Side-chain changes in a minibinder against a Pseudomonas VOC family protein

The target is a Pseudomonas protein of the vicinal oxygen chelate (VOC) family, or possibly one domain of it.

Target sequence: MIGYVMLGVDDLSKAREFYDPLLAKLGAIPGDWSSERSTFYVSQPGKPMFAITKPYDGEPASAGNGTMVALPCASPALVDDIYAWVLANGASDEGAPGERGGEGSGFYGCYFRDALGNKLCVFNYAA

The binder is a 65-residue helical miniprotein with the starting sequence: SNEEFFRRFADFIANQSLSTRTAALRNLLAAYSPEEAERAKEVISEAAEDKPEFKEALEEVIEEQ

Backbone model:
Amino acid sequence: MIGYVMLGVDDLSKAREFYDPLLAKLGAIPGDWSSERSTFYVSQPGKPMFAITKPYDGEPASAGNGTMVALPCASPALVDDIYAWVLANGASDEGAPGERGGEGSGFYGCYFRDALGNKLCVFNYAA
Amino acid sequence: SNEEFFRRFADFIANQSLSTRTAALRNLLAAYSPEEAERAKEVISEAAEDKPEFKEALEEVIEEQ
Repeated sequence: MIGYVMLGVDDLSKAREFYDPLLAKLGAIPGDWSSERSTFYVSQPGKPMFAITKPYDGEPASAGNGTMVALPCASPALVDDIYAWVLANGASDEGAPGERGGEGSGFYGCYFRDALGNKLCVFNYAA
Repeated sequence: SNEEFFRRFADFIANQSLSTRTAALRNLLAAYSPEEAERAKEVISEAAEDKPEFKEALEEVIEEQ
């Protein structure tokens, strides 16, 4: 359904200091769509991509109120590890790892914001 | 092909911290079918052959499975 999602950043190389390790922990690396303005992270050939970009209009980037990108990961233990890592590396806390949606939902996630205020979720979903 | 992606993955994470490499390997191998995960281990092991710390991290992750 989704081809890629793109979040604005002001300084691509600075933002990559946060996003390169974060996306690598999620199994994604910079791919062929990347340029001097944008980094596209690929987790698997032909799957949806996550991207960060300097805004096309050249104006300062901003976080969208009410916007969030949720990134799946392979286990609850990895959710815990990523949460600890992002808080140690400049993210703002928006919700510690835990079950969401009630008992037996199978959704285990954490929430944080990058330095610009873009909101993210990292989660594992047990079917 | 997935083989080309696995080589690029290995090359990229070789320059990441030990903790990032270990988490990246765990997530990657868990995200693929057993058959494709075995292919990934083979390709990444070859790419890490001359990188002792990387090879050790890969072996640790493999033993956890």

The site comprises a target helix carrying D20, P21 and K25, the loop after it, and loops around P45 and A74. Residues named below are the binder's unless assigned to the target. Initially, F5, F9 and F12 of helix 1 gather around target I29, and R8 forms a salt bridge with target D32. Helix 2 meets target K25 and L26, and Y32 in the following loop meets target Q44.

All structures and outcomes here are computed predictions, untested by experiment. Each variant is built on, and compared with, the reference, meaning the leading design at that point.

1. The N27V variant is thought to leave the binder far less able to bind. In helix 2, N27 hydrogen-bonds to the backbone of target K25, L26 and A74. Valine has no polar side-chain atoms and only grazes this region. The pose shifts, suggesting that these bonds help position the binder.

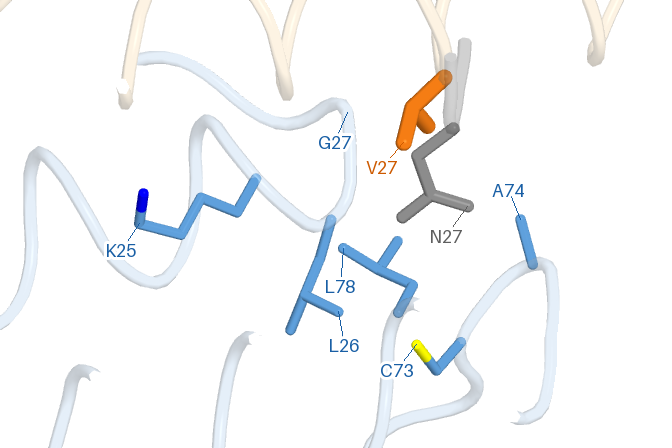
N27V near target K25, L26 and A74, with the old side chain gray, the new one orange and target residues blue. Throughout, dashed lines are the polar contacts of just the one model drawn; the text counts only contacts that most of the models share.

2. With I13E, in helix 1, predicted binding falls far short of the reference. Isoleucine only brushes target A24, whereas glutamate lies against target A24 and I29, and T20 loses target P21. Placing a charge against nonpolar side chains probably costs more than the added contact returns.

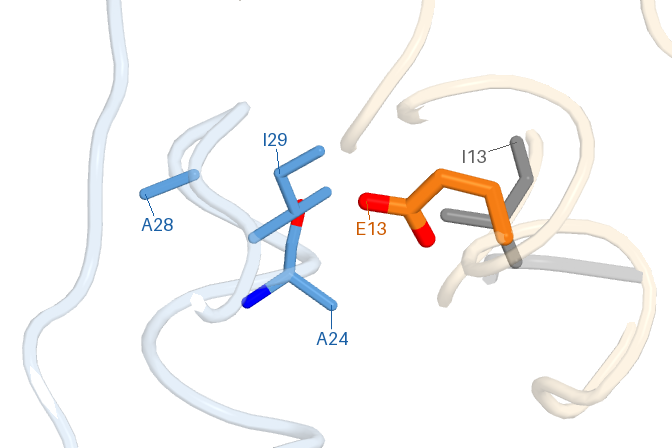
I13E beside target A24 and I29.

3. For A31M, the model expects binding to rise. Alanine, late in helix 2, makes no consistent contact, while methionine just reaches target L26 and A74. A longer nonpolar side chain may suit this edge, although such light contact explains little. A31M enters the reference.

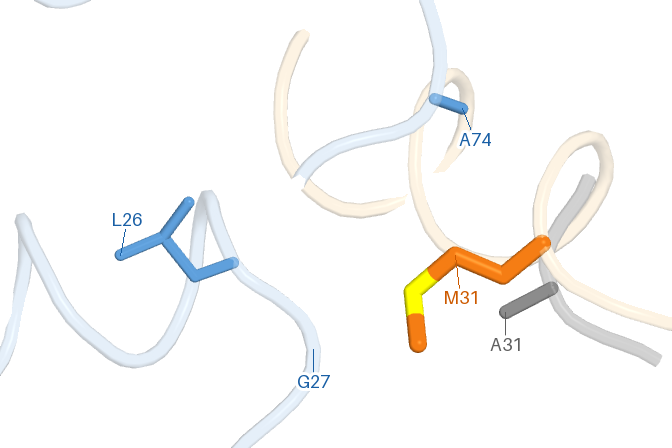
A31M beside target L26 and A74.

4. F12R yields a much looser predicted binder. Phenylalanine covers target D20, I29 and P30. Arginine keeps the latter two but loses D20 and brings its positive charge near target R16. Repulsion and loss of the ring may both contribute.

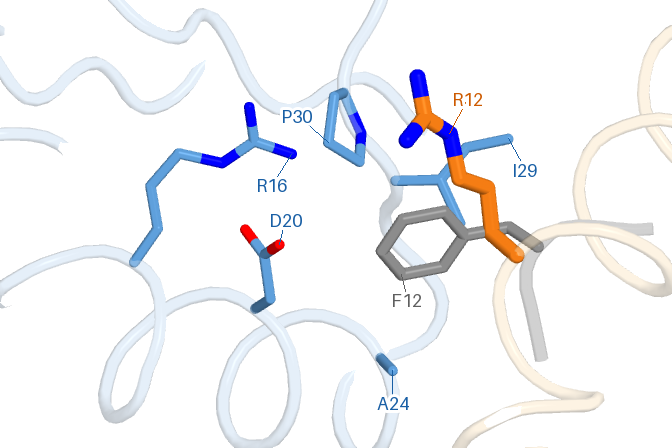
F12R among target R16, D20, I29 and P30.

5. Calculations indicate that F5Y disfavors complex formation. Phenylalanine rests against target I29 and S43. Tyrosine adds contact with target V42 and P45, and hydrogen bonds to the target backbone at G27, V42 and S43. These richer contacts do not account for the decline.

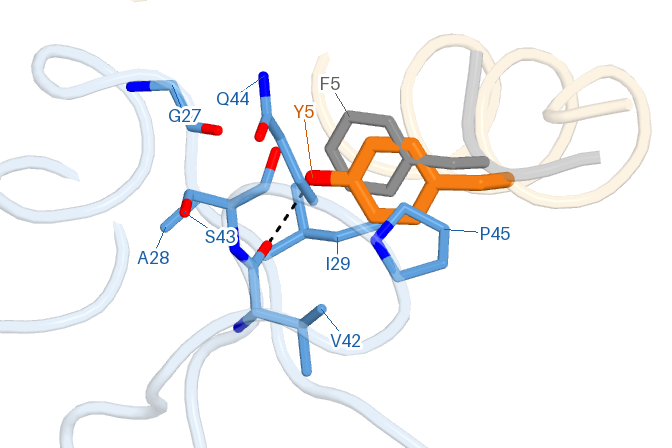
F5Y among target G27, I29, V42, S43 and P45.

6. The F12L variant's predicted binding greatly underperforms the reference. Leucine retains target I29 and P30 but, like arginine, loses target D20. Since leucine is uncharged, repulsion cannot explain both results, and the position appears to need a broad aromatic face.

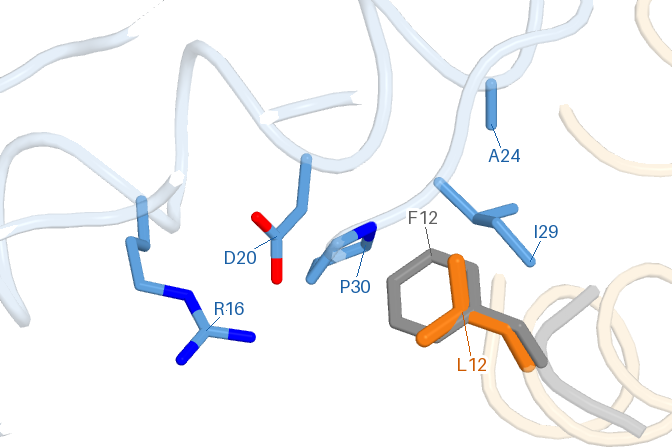
F12L beside target D20, I29 and P30.

7. The T20S/A24W variant is thought to be far less able to bind. In helix 2, T20 lies against target P21 and K25, and binder A24 skims target A24 and K25. The variant cannot be placed reliably on the target. Tryptophan may be too bulky here, but the two changes are not separated.

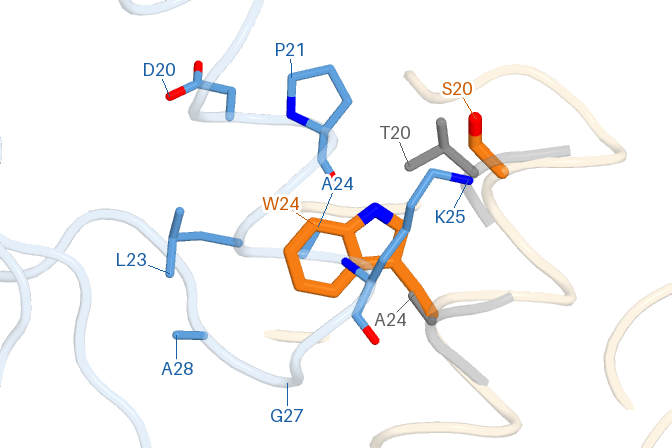
T20S/A24W laid onto the earlier design's pose, near target P21, A24 and K25.

8. With F5L, predicted binding falls below the reference. Leucine gives up target I29 and S43 and touches target P45 instead. M31 gains contacts with target S43 and Q44, but these apparently do not make up for the ring's absence from target I29.

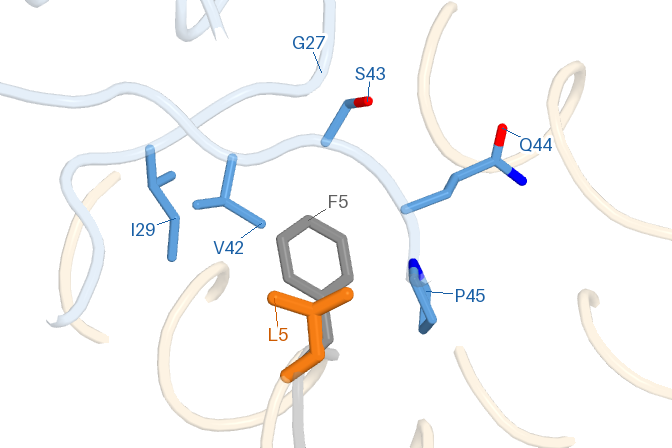
F5L near target I29, S43 and P45.

9. For Q16F/T20L, the model expects binding to fall sharply. Loop residue Q16 only grazes target D20 and P21, whereas phenylalanine settles against target P21 and A24. L20 keeps target P21 but trades target K25 for W85, and N27 loses target C73. The added bulk may disturb the seating of helix 2, though neither change is isolated.

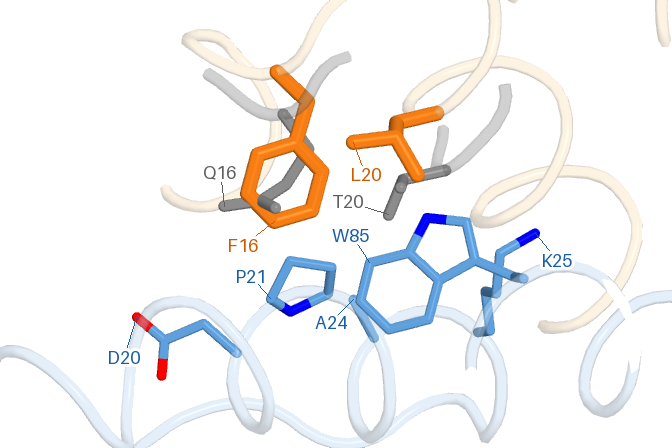
Q16F/T20L near target P21, A24, K25 and W85.

10. A24P yields a much looser predicted binder. Alanine's light contact with target A24 and K25 gives way to a complex with no dependable arrangement. Proline lacks the amide hydrogen a helix needs, and its ring may also crowd this close approach.

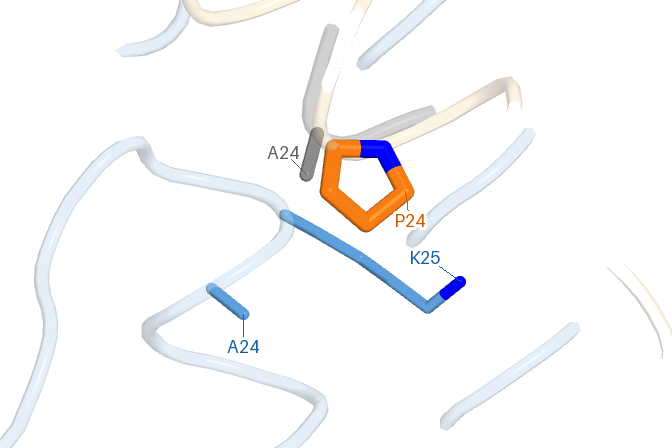
A24P beside target A24 and K25.

11. Calculations indicate that N27D strongly disfavors complex formation. Aspartate keeps the hydrogen bond to the backbone of target A74 but loses those to target K25 and L26. It is similar to asparagine in size, but its charged side chain cannot donate to backbone carbonyls, which probably explains the loss.

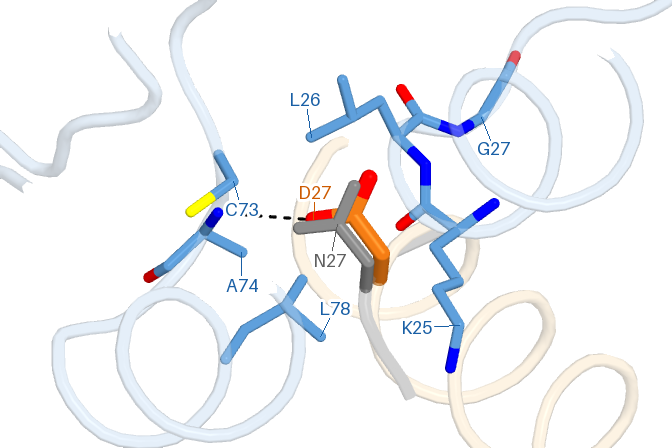
N27D near target K25, L26 and A74.

12. The E36Q variant's predicted binding roughly parallels the reference. In helix 3, glutamate only skims target Q44, and glutamine makes no lasting contact. The charge seems unimportant at this peripheral position, and E36 is retained.

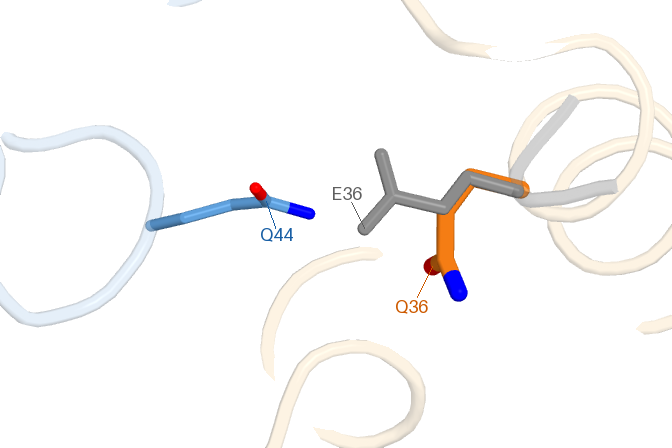
E36Q near target Q44.

13. The Y32W/E35K variant is thought to be better able to bind. Tryptophan keeps tyrosine's contact with target Q44 and extends to target P45, whose ring suits an aromatic partner. M31 gains a backbone hydrogen bond to target Q44 and firmer contact with target A74. Position 35, in helix 3, makes no regular contact before or after, but its charge reversal could still contribute. Both changes enter the reference.

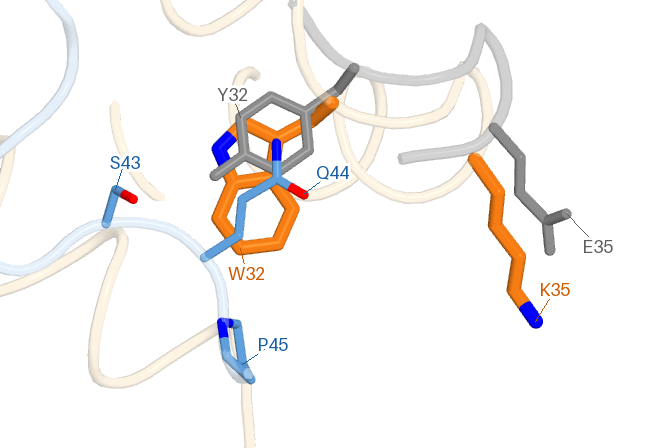
Y32W/E35K near target Q44 and P45.

14. With A23K/R26L, both in helix 2, predicted binding drops below the reference. K23 keeps alanine's contact with target K25 and reaches target L78 and D81, while L26 touches target L78 as arginine does. T20 exchanges packing against target K25 for a hydrogen bond. Adjacent lysines may repel, but the contacts give no clear cause.

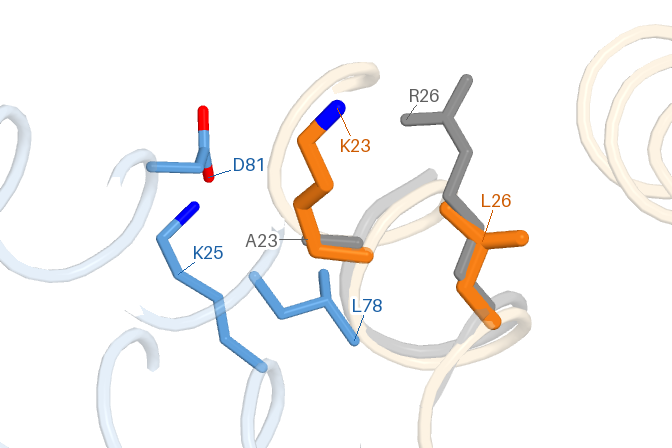
A23K/R26L beside target K25, L78 and D81.

15. For F5Y, now in the W32/K35 background, the model expects binding to hold roughly steady. Tyrosine again hydrogen-bonds to the backbone of target G27, V42 and S43, and adds target P45 to phenylalanine's contacts. Neither background shows a gain, perhaps because the bonds at best repay the removal of water from the hydroxyl. F5 stays.

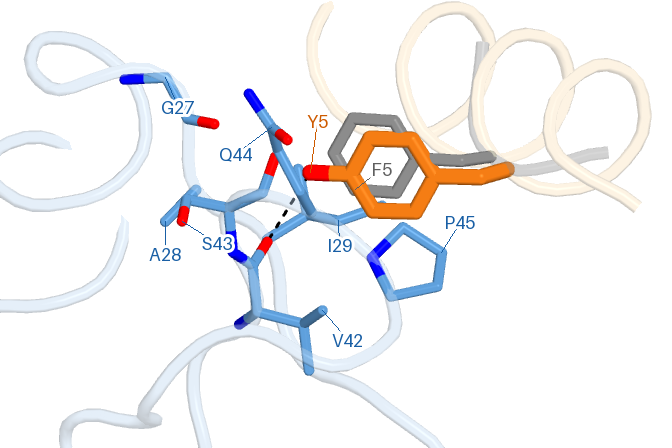
F5Y beside target G27, V42, S43 and P45.

16. F9S/F12W yields a looser predicted binder. Tryptophan preserves the contacts of F12 with target D20, I29 and P30. Serine loses the contact of F9 with target G27 and scarcely reaches target I29. That lost packing is a plausible cause, although tryptophan is not tested alone.

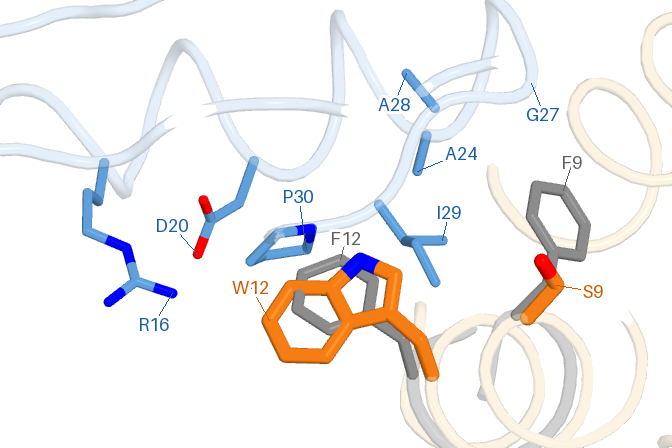
F9S/F12W near target D20, G27, I29 and P30.

17. Calculations indicate that A24G favors complex formation. Binder A24 now presses against target A24, whereas glycine lightly touches target A24, K25 and G27. S19 gains a hydrogen bond to target K25 and F5 gains target P45, while N27 loses target C73 and M31 loses its bond to target Q44. Removing the methyl group may let helix 2 settle more comfortably, consistent with the poor results of larger residues here. A24G enters the reference.

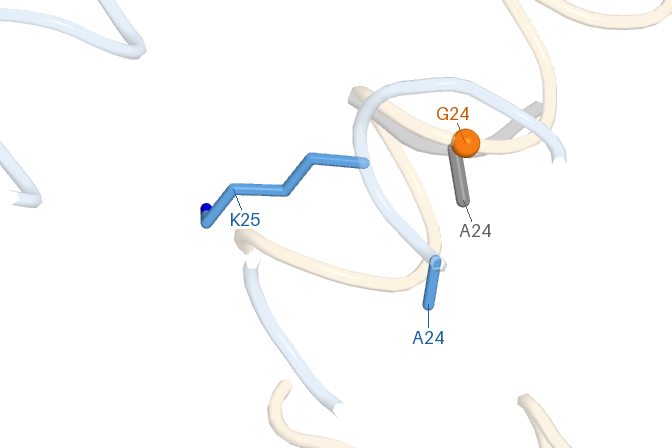
A24G beside target A24 and K25.

18. In this background, the N27D variant's predicted binding underperforms the reference. Aspartate again keeps the bond to the backbone of target A74 and loses the one to target K25. S19 also loses its bond to target K25, and M31 moves from target P72 to C73. A neutral hydrogen-bond donor again appears preferable.

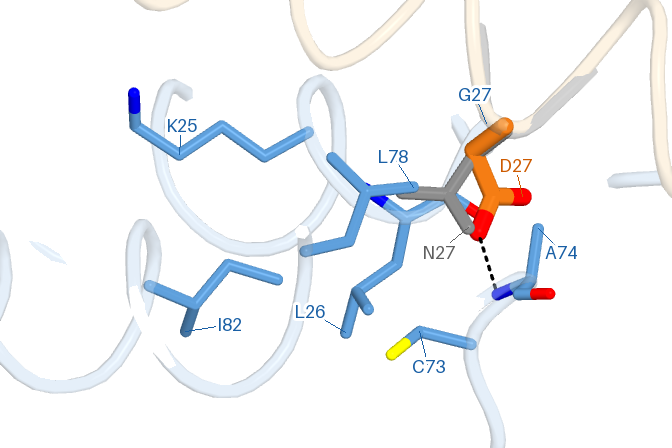
N27D beside target K25, L26, C73 and A74.

19. The M31S/W32Y variant is thought to be less able to bind. Serine makes a backbone hydrogen bond to target Q44 but abandons methionine's contacts with target P72 and A74. Tyrosine keeps target Q44 and loses P45, which F5 also loses. Reduced nonpolar coverage probably matters, though the share of each change is unknown.

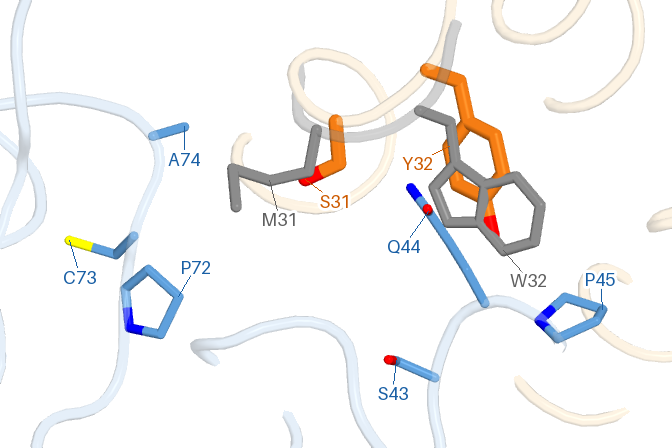
M31S/W32Y near target Q44, P45, P72 and A74.

The best design overall is variant 17, which carries A24G, A31M, Y32W and E35K. Its interface is modelled with confidence, and it is predicted to bind far better than the starting design.

Final sequence: SNEEFFRRFADFIANQSLSTRTAGLRNLLAMWSPKEAERAKEVISEAAEDKPEFKEALEEVIEEQ

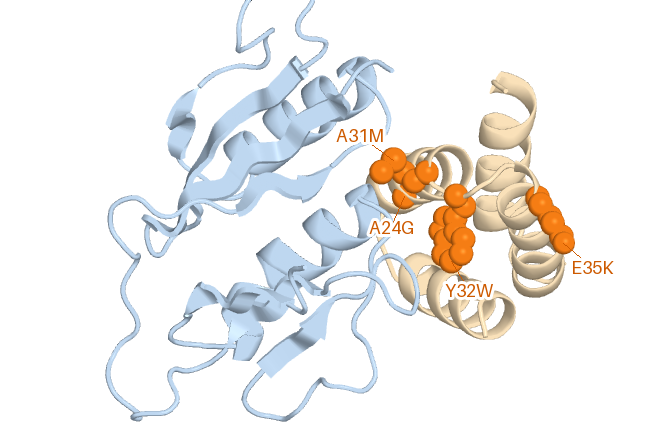
The whole final complex, with the target pale blue, the binder pale orange and side chains that differ from the start as orange spheres.

For this target, the predictions favor aromatic side chains around target I29, with phenylalanine at binder positions 5, 9 and 12. The evidence is strongest at 12, and comes only from a paired change at 9. They favor asparagine at 27, bonding to the backbone of target K25 and A74, and glycine at 24, where space appears tight. At the edge, they favor methionine at 31 against target P72 and A74, and tryptophan at 32 over target Q44 and P45, although the latter gain comes together with K35. The R8 salt bridge to target D32 is present in both the starting and final designs but is never varied.

The predictions argue against leucine at 5 or 12, arginine at 12, glutamate at 13, valine or aspartate at 27, and proline or probably bulk at 24. The paired enlargement of 16 and 20 and the A23K/R26L pair are also disfavored. Extra contacts and hydrogen bonds do not by themselves improve predicted binding.